# Substitutions in a minibinder for a phage integrase family protein

The target is a phage integrase family protein from Pseudomonadota.

Target sequence: MALTDIKIRQARAASKPIKLADSNGLYIEVKPNGSKLWRYRYRIAGKENVFAIGEYPKVSLHAARLARDNARALVRKGTHPAQARRREIAQTVEEAREPLKPSLTNGSTRRRDSGCPATTLRYPA

Starting binder sequence: SSRRARRFALFMNVLQKLRAGQRLSSRDRRIFRYWMQQPRGRRAFNHFLNVVRGGAAADAAADAAADQ

Structure prediction before any mutation:
């Protein structure tokens, strides 16, 4: 049974958390304090695992489904989604701290850079 | 100002890809680098990290509970 925003907004837990399933391992856990947390349940090597995606409504139903689909693809390759996310974030932060190499930007982007925010070292608004 | 708001939305899309565990394109990484040089971008990223870290703590607690 697929979730809807209406079902999520109206969901309330009394004394115990409740779980509302979407599809393909995605569910939302509704806690008595009102918190609503997106989670993805999966298995690797026979062991059940849970991947925390984020909190509704900051993470929308649509965003949670995208995160679930990407996590599912990683699981099919035997990769734990939380580890992959940590690695990608760390790599992205480290690359953002590194100086740009001027020679690489000078020669390679002259013809087809319409989809990239310029070849310059800045992205002016 | 709609152009500036649209460019910041591109940064928010990059953060959504990171939350989803997606690999970033070269363009995504350049957008990220640009906005990390801006105070607004750094603030948005710090908020994003808090959300992700809160979820990671919940993962650890859920795993411990499942093992019991």
């Amino acid at each position: 049974m697929a979730l809807t925003d209406i079902k999520i907004r109206q969901a309330r837990a009394a004394s115990k958390p409740i779980k509302l399933a979407d599809s393909n391992g995605l569910y939302i856990e509704v806690k008595p304090n009102g918190s609503k947390l997106w989670r993805y349940r999966y298995r690797i090597a026979g062991k059940e695992n849970v991947f925390a995606i984020g909190e509704y409504p900051k993470v929308s139903l649509h965003a949670a489904r995208l995160a679930r689909d990407n996590a599912r693809a990683l699981v099919r390759k035997g990769t734990h989604p939380a580890q992959a996310r940590r690695r990608e974030i760390a790599q992205t932060v480290e690359e953002a701290r590194e100086p740009l190499k001027p020679s690489l930007t000078n020669g390679s982007t002259r013809r087809r850079d319409s989809g990239c925010p310029a070849t310059t070292l800045r992205y002016p608004a | 100002s709609s152009r500036r708001a649209r460019r910041f939305a591109l940064f928010m899309n990059v953060l959504q890809k990171l939350r989803a565990g997606q690999r970033l394109s070269s363009r995504d990484r350049r957008i990220f680098r640009y906005w990390m040089q801006q105070p607004r971008g750094r603030r948005a990223f710090n908020h994003f990290l808090n959300v992700v870290r809160g979820g990671a703590a919940a993962d650890a607690a859920a795993d411990a509970a499942a093992d019991q």

Every structure and outcome here comes from computer prediction, and none from a laboratory measurement.

## Ala58→Lys

What does Ala58→Lys do in the binder's third helix, where the alanine only grazes the target's Arg39?

The mutant ranks about level with its parent, the best design so far, and is not kept. The binder settles differently, and the lysine finds no lasting partner.

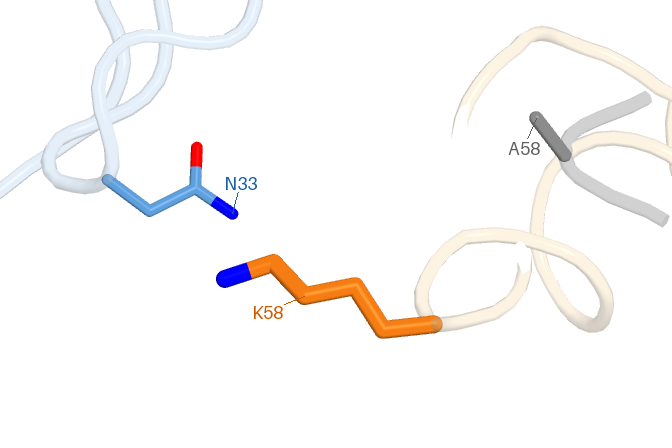
Ala58→Lys near the target's Asn33, with the old binder laid onto the new pose; the old side chain is gray, the new one orange and target residues blue. Dashes in these pictures mark polar contacts in a single prediction; the description keeps to bonds found in a majority of the models.

## Gln16→Glu

The binder's Gln16, in the first helix, brushes the target's Ala63. How does Gln16→Glu fare?

It is predicted to be harmless but no help, so the parent stays. Glutamate lightly touches the target's Val59 and Ala63, neither of which can pair with its charge.

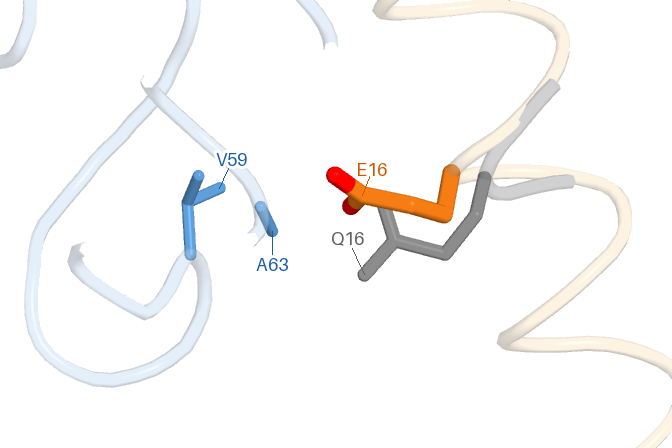
Gln16→Glu with the target's Val59 and Ala63.

## Leu18→Gln, Arg29→Ala and Arg33→Tyr

The binder's Leu18, in the first helix, rests against the target's Glu88 and Ile89. In the second helix, Arg29 forms salt bridges with the target's Glu88 and Glu95, while Arg33 hydrogen-bonds to the backbone of Glu95 and Glu98 and lies against Ala96 and Leu100. What follows from Leu18→Gln, Arg29→Ala and Arg33→Tyr?

The mutant ranks far worse and is dropped. It cannot be placed reliably on the target. Losing a hydrophobic contact and both arginines beside an acidic stretch is a plausible cause, though the blame cannot be divided.

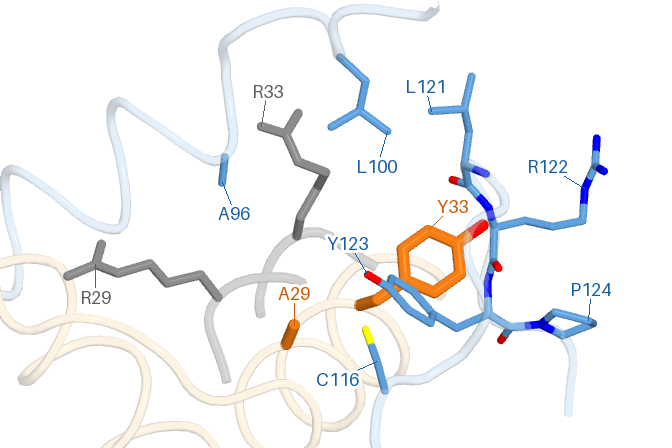
Arg33→Tyr and Arg29→Ala, laid onto the parent's pose, with target residues including Ala96 and Leu100.

## Arg29→Leu, Arg33→Tyr and Leu49→Val

What if the same arginines change through Arg29→Leu and Arg33→Tyr, along with Leu49→Val at a third-helix residue that skims the target's Ile89?

The calculation strongly disfavors this mutant, and the parent stays. Its position on the target is uncertain even with Leu18 intact. That casts suspicion on the loss of the arginines, since neither leucine nor tyrosine supplies a positive charge for the target's glutamates.

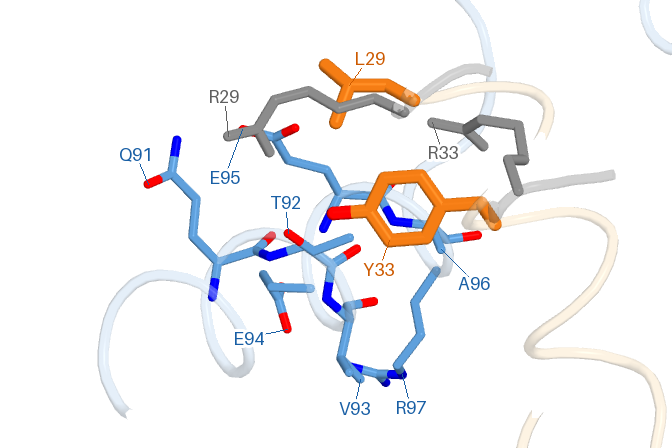
Arg33→Tyr and Arg29→Leu, laid onto the parent's pose, beside the target's Gln91 through Arg97.

## Gln16→Leu and Arg33→Met

The binder's Gln16 sits lightly by the target's Ala63, and Arg33 bonds to the target's backbone. What is the effect of Gln16→Leu with Arg33→Met?

The mutant is predicted to bind far worse and is discarded. No dependable binding arrangement emerges. Methionine is long and flexible like arginine, but its side chain cannot donate hydrogen bonds. Arg33 is the common loss in all three mutants that replace it, although it never changes alone.

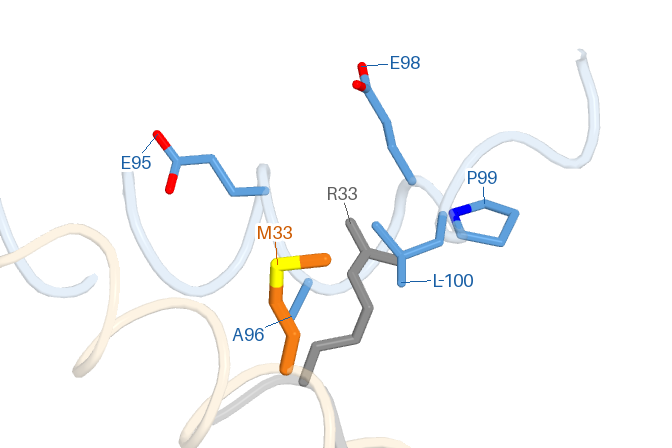
Arg33→Met with the target's Glu95, Ala96, Glu98, Pro99 and Leu100.

## Arg7→Glu

Does Arg7→Glu matter, reversing a charge in the binder's first helix at a residue with no regular target partner?

The ranking is essentially unchanged, and the parent stays. The binder repositions, but glutamate also stays clear of the target, which probably explains the indifference.

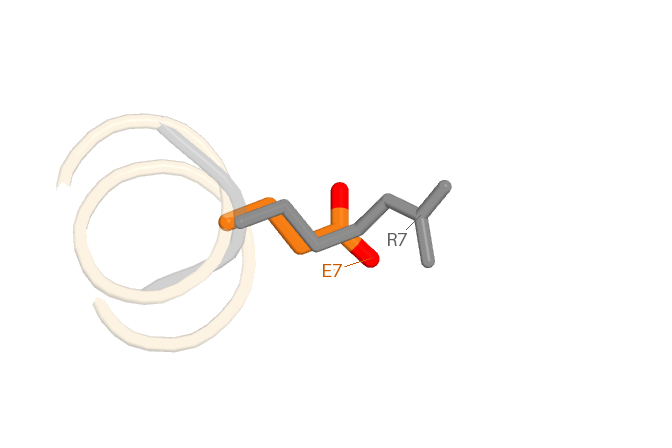
Arg7→Glu, with the old binder laid onto the new pose and no target residue close enough to draw.

## Leu18→Lys, Arg19→Ser and Asp59→Glu

The binder's Leu18 meets the target's Glu88 and Ile89, Arg19 touches Val59 and uses its backbone to hydrogen-bond to Arg85, and Asp59 in the third helix meets Ala52. What comes of Leu18→Lys, Arg19→Ser and Asp59→Glu?

Together they are expected to hurt badly and are not kept. The prediction yields no trustworthy placement. Putting a charge beside the target's hydrophobic Ile89 may be costly, as may shortening Arg19 or lengthening Asp59.

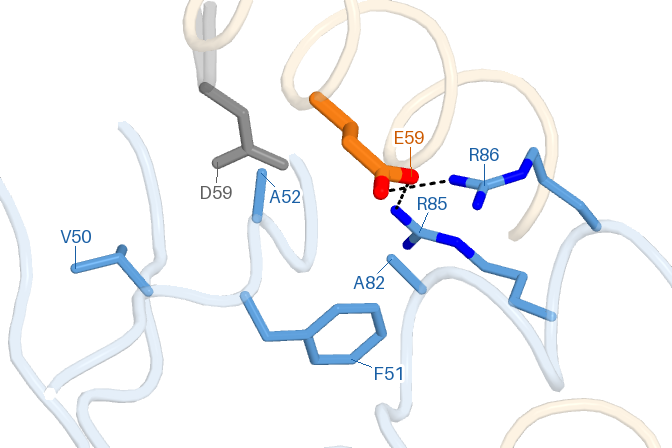
Asp59→Glu with the target's Val50, Phe51, Ala52, Ala82, Arg85 and Arg86.

## Ala20→Ser

Near the end of the binder's first helix, Ala20 lies against the target's Ala67. What does Ala20→Ser bring?

This mutant ranks better and becomes the parent. Serine keeps the Ala67 contact and also reaches the target's Asn70, while the binder's Leu24 now rests against Glu88. A small polar side chain seems to suit this spot, adding contact with little bulk.

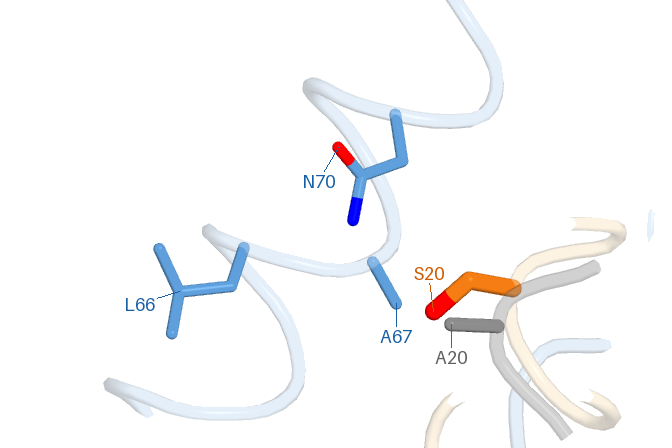
Ala20→Ser with the target's Leu66, Ala67 and Asn70.

## Gln22→Tyr and Asp59→Met

In this parent, the binder's loop residue Gln22 touches the target's Asn70. Asp59 forms a salt bridge with the target's Arg39, contacts Val50 and Ala52, and hydrogen-bonds to the Ala52 backbone. How do Gln22→Tyr and Asp59→Met compare?

The pair is predicted to be harmful and is set aside. Tyrosine still meets Asn70, and the backbone of the binder's Ser20 gains a hydrogen bond to that residue. Methionine lies against Arg39 and Val50 but makes neither the salt bridge nor the hydrogen bond, the likelier source of the decline.

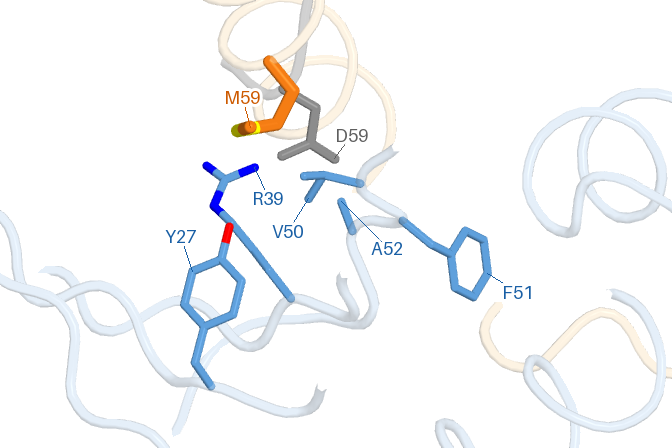
Asp59→Met with the target's Tyr27, Arg39, Val50, Phe51 and Ala52.

## Gln22→Leu, Gly54→Arg and Gly55→Asp

The binder's Gln22 touches the target's Asn70. In the third helix, Gly54 has no lasting partner and Gly55 grazes the target's Arg39 and Ala52. What happens with Gln22→Leu, Gly54→Arg and Gly55→Asp?

The calculation favors this mutant, and all three substitutions carry forward. Leucine contacts both Ala67 and Asn70, aspartate settles against Ala52, and arginine remains unpartnered. As the binder shifts, its Ser20 hydrogen-bonds to the backbone of the target's Ile53, and Gln16, Leu18 and Arg19 gain or lose contacts. Extra hydrophobic contact may help, as may replacing glycines that tend to destabilize a helix, but no single substitution can be credited.

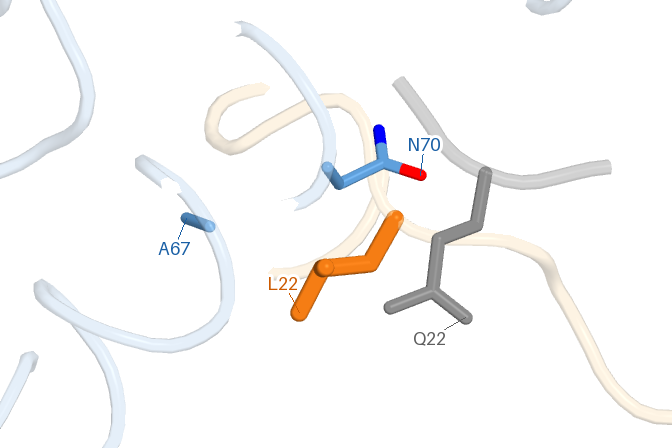
Gln22→Leu with the target's Ala67 and Asn70.

## Arg19→Gln, Arg40→Phe and Phe45→Val

The binder's Arg19 now lies against the target's Gly54 and keeps its backbone bond to Arg85. In the third helix, Arg40 makes no regular contact and Phe45 covers the target's Ile89 and Val93. Where do Arg19→Gln, Arg40→Phe and Phe45→Val leave the design?

It ranks worse, so the parent stays. Glutamine keeps the backbone bond but loses Gly54, Phe40 finds no partner, and valine only skims Val93. Valine is probably too short to cover this hydrophobic patch, though the change at 19 may also contribute.

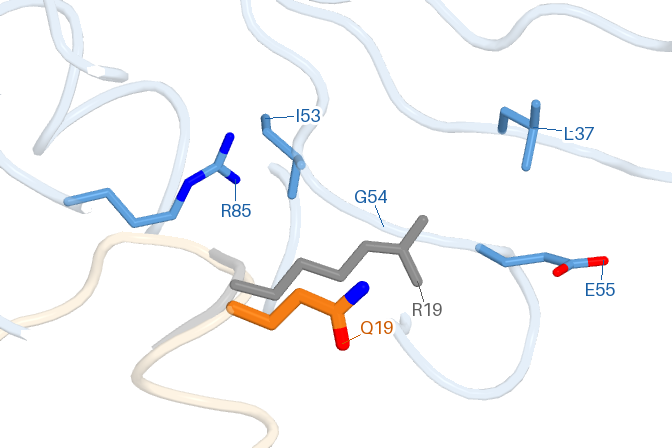
Arg19→Gln with the target's Leu37, Ile53, Gly54, Glu55 and Arg85.

## Arg43→Phe, Ala44→Glu and Asp59→Lys

The binder's Arg43 and Ala44, in the third helix, lack lasting target contacts, while Asp59 pairs with the target's Arg39 and lies along Val50, Phe51 and Ala52. What about Arg43→Phe, Ala44→Glu and Asp59→Lys?

Predicted binding is worse, and the mutant is not kept. The binder moves, positions 43 and 44 stay unengaged, and lysine merely brushes Val50. Like methionine, it forfeits the salt bridge and the bond to the Ala52 backbone, and its positive charge may be repelled by Arg39.

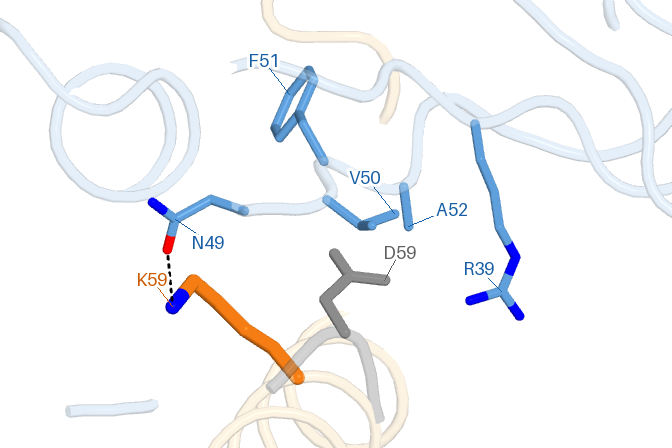
Asp59→Lys with the target's Arg39, Asn49, Val50, Phe51 and Ala52.

## Arg4→His and Phe45→Ala

The binder's Arg4, early in the first helix, has no regular partner, whereas Phe45 meets the target's Ile89 and Val93. What do Arg4→His and Phe45→Ala do?

They are expected to hurt, and the parent stands. Neither new residue holds a target contact. As with valine, shrinking position 45 gives up hydrophobic contact, so that substitution is the likelier cause.

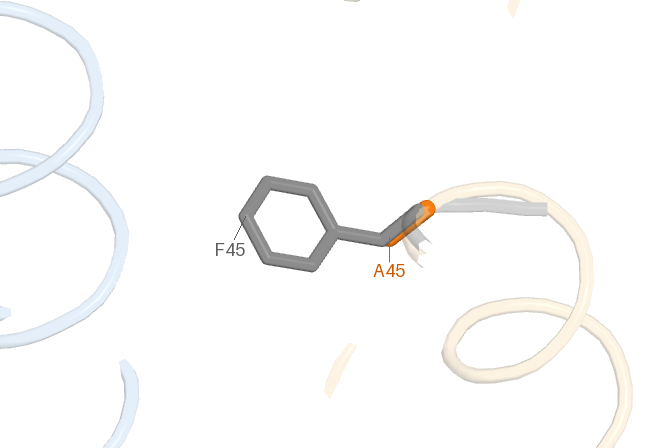
Phe45→Ala, with the old binder laid onto the new pose and no target residue close enough to draw.

## Arg7→Phe and Ser20→His

The binder's Arg7 stays off the target, and Ser20 hydrogen-bonds to the backbone of the target's Ile53. How does the design respond to Arg7→Phe and Ser20→His?

It ranks far worse, and both substitutions are dropped. Phenylalanine finds no partner. Histidine touches the target's Ala67 but loses the hydrogen bond, and the binder's Gln16, Arg19 and Leu22 also lose contacts. The ring is probably too bulky for a site that accepts alanine and serine.

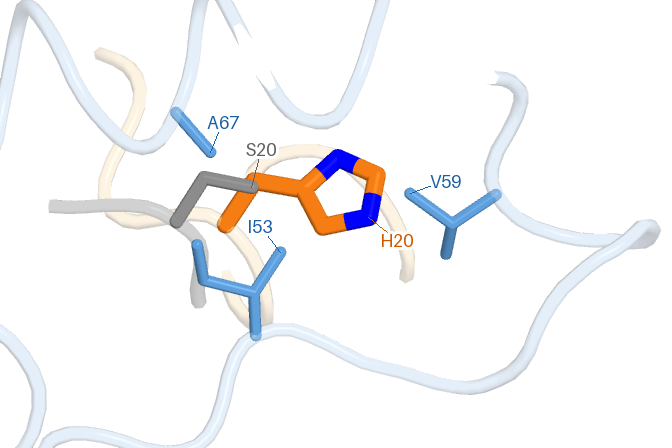
Ser20→His with the target's Ile53, Val59 and Ala67.

## Phe48→Met

The binder's Phe48, in the third helix, sits against the target's Ile89. What changes with Phe48→Met?

The calculation has no clear preference, so phenylalanine stays. Methionine keeps the Ile89 contact, suggesting that a sizeable hydrophobic side chain suffices without a ring. Elsewhere, the binder's Val52 gains contact with the target's Arg85, and Arg19 loses its contact with Gly54.

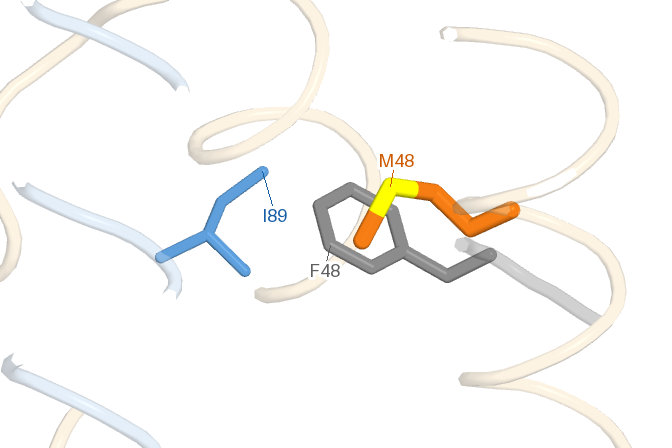
Phe48→Met with the target's Ile89.

## Ala56→Glu and Asp63→Ala

In the binder's third helix, Ala56 has no lasting partner and Asp63 touches the target's Asn49. What results from Ala56→Glu and Asp63→Ala?

The mutant is predicted to bind better, and both substitutions are kept. Glutamate forms salt bridges with the target's Arg85 and Arg86. Alanine retains the Asn49 contact, and the binder's Ala66 reaches the target's Glu48, while Arg33 loses a hydrogen bond to the Ala96 backbone. The new charge pairing is a likely benefit, and removing an acid near Glu48 may also help, but the two are not tested apart.

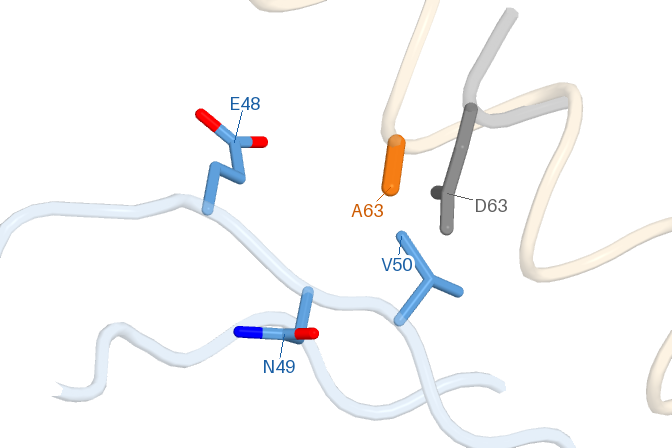
Asp63→Ala with the target's Glu48, Asn49 and Val50.

## The final design

This last mutant is the best overall, combining Ala20→Ser, Gln22→Leu, Gly54→Arg, Gly55→Asp, Ala56→Glu and Asp63→Ala. It ranks far better than the starting binder, and its interface is predicted with confidence.

Final binder sequence: SSRRARRFALFMNVLQKLRSGLRLSSRDRRIFRYWMQQPRGRRAFNHFLNVVRRDEAADAAAAAAADQ

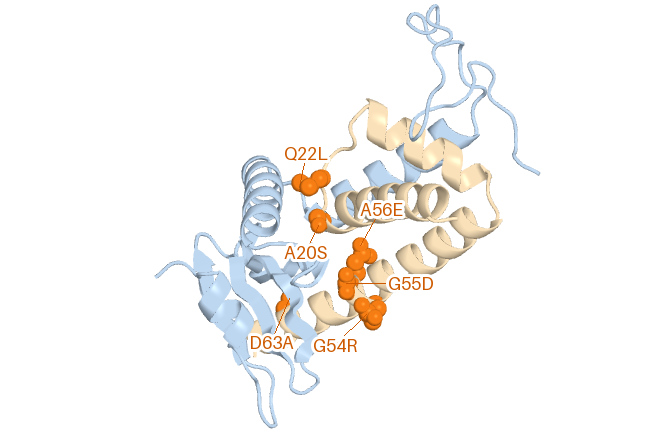
The whole final complex, with the target pale blue, the binder pale orange and side chains that differ from the start as orange spheres.

## What does this target want from a binder?

The predictions favor hydrophobic cover for the target's helix around Ile89, Thr92 and Val93, supplied by the binder's Leu18, Leu24, Phe32, Phe45 and Phe48. Position 45 appears to need bulk, and position 48 also accepts methionine.

They also favor charges matched to each patch. The binder's Arg29 pairs with the target's Glu95, and Arg33 bonds to the nearby backbone. In the third helix, Glu56 meets the target's Arg85 and Arg86, and Asp59 meets Arg39 and the Ala52 backbone.

At binder position 20, the calculation prefers a small hydrogen-bonding serine, with Leu22 close by against the target's Ala67 and Asn70. Single substitutions at peripheral positions 7, 16 and 58 make little difference.

The predictions disfavor mutants that remove Arg29 or Arg33, make position 18 polar, replace Arg19 or Asp59, shrink Phe45 or put a ring at 20. Each of these comes with other substitutions, so its individual cost remains an inference.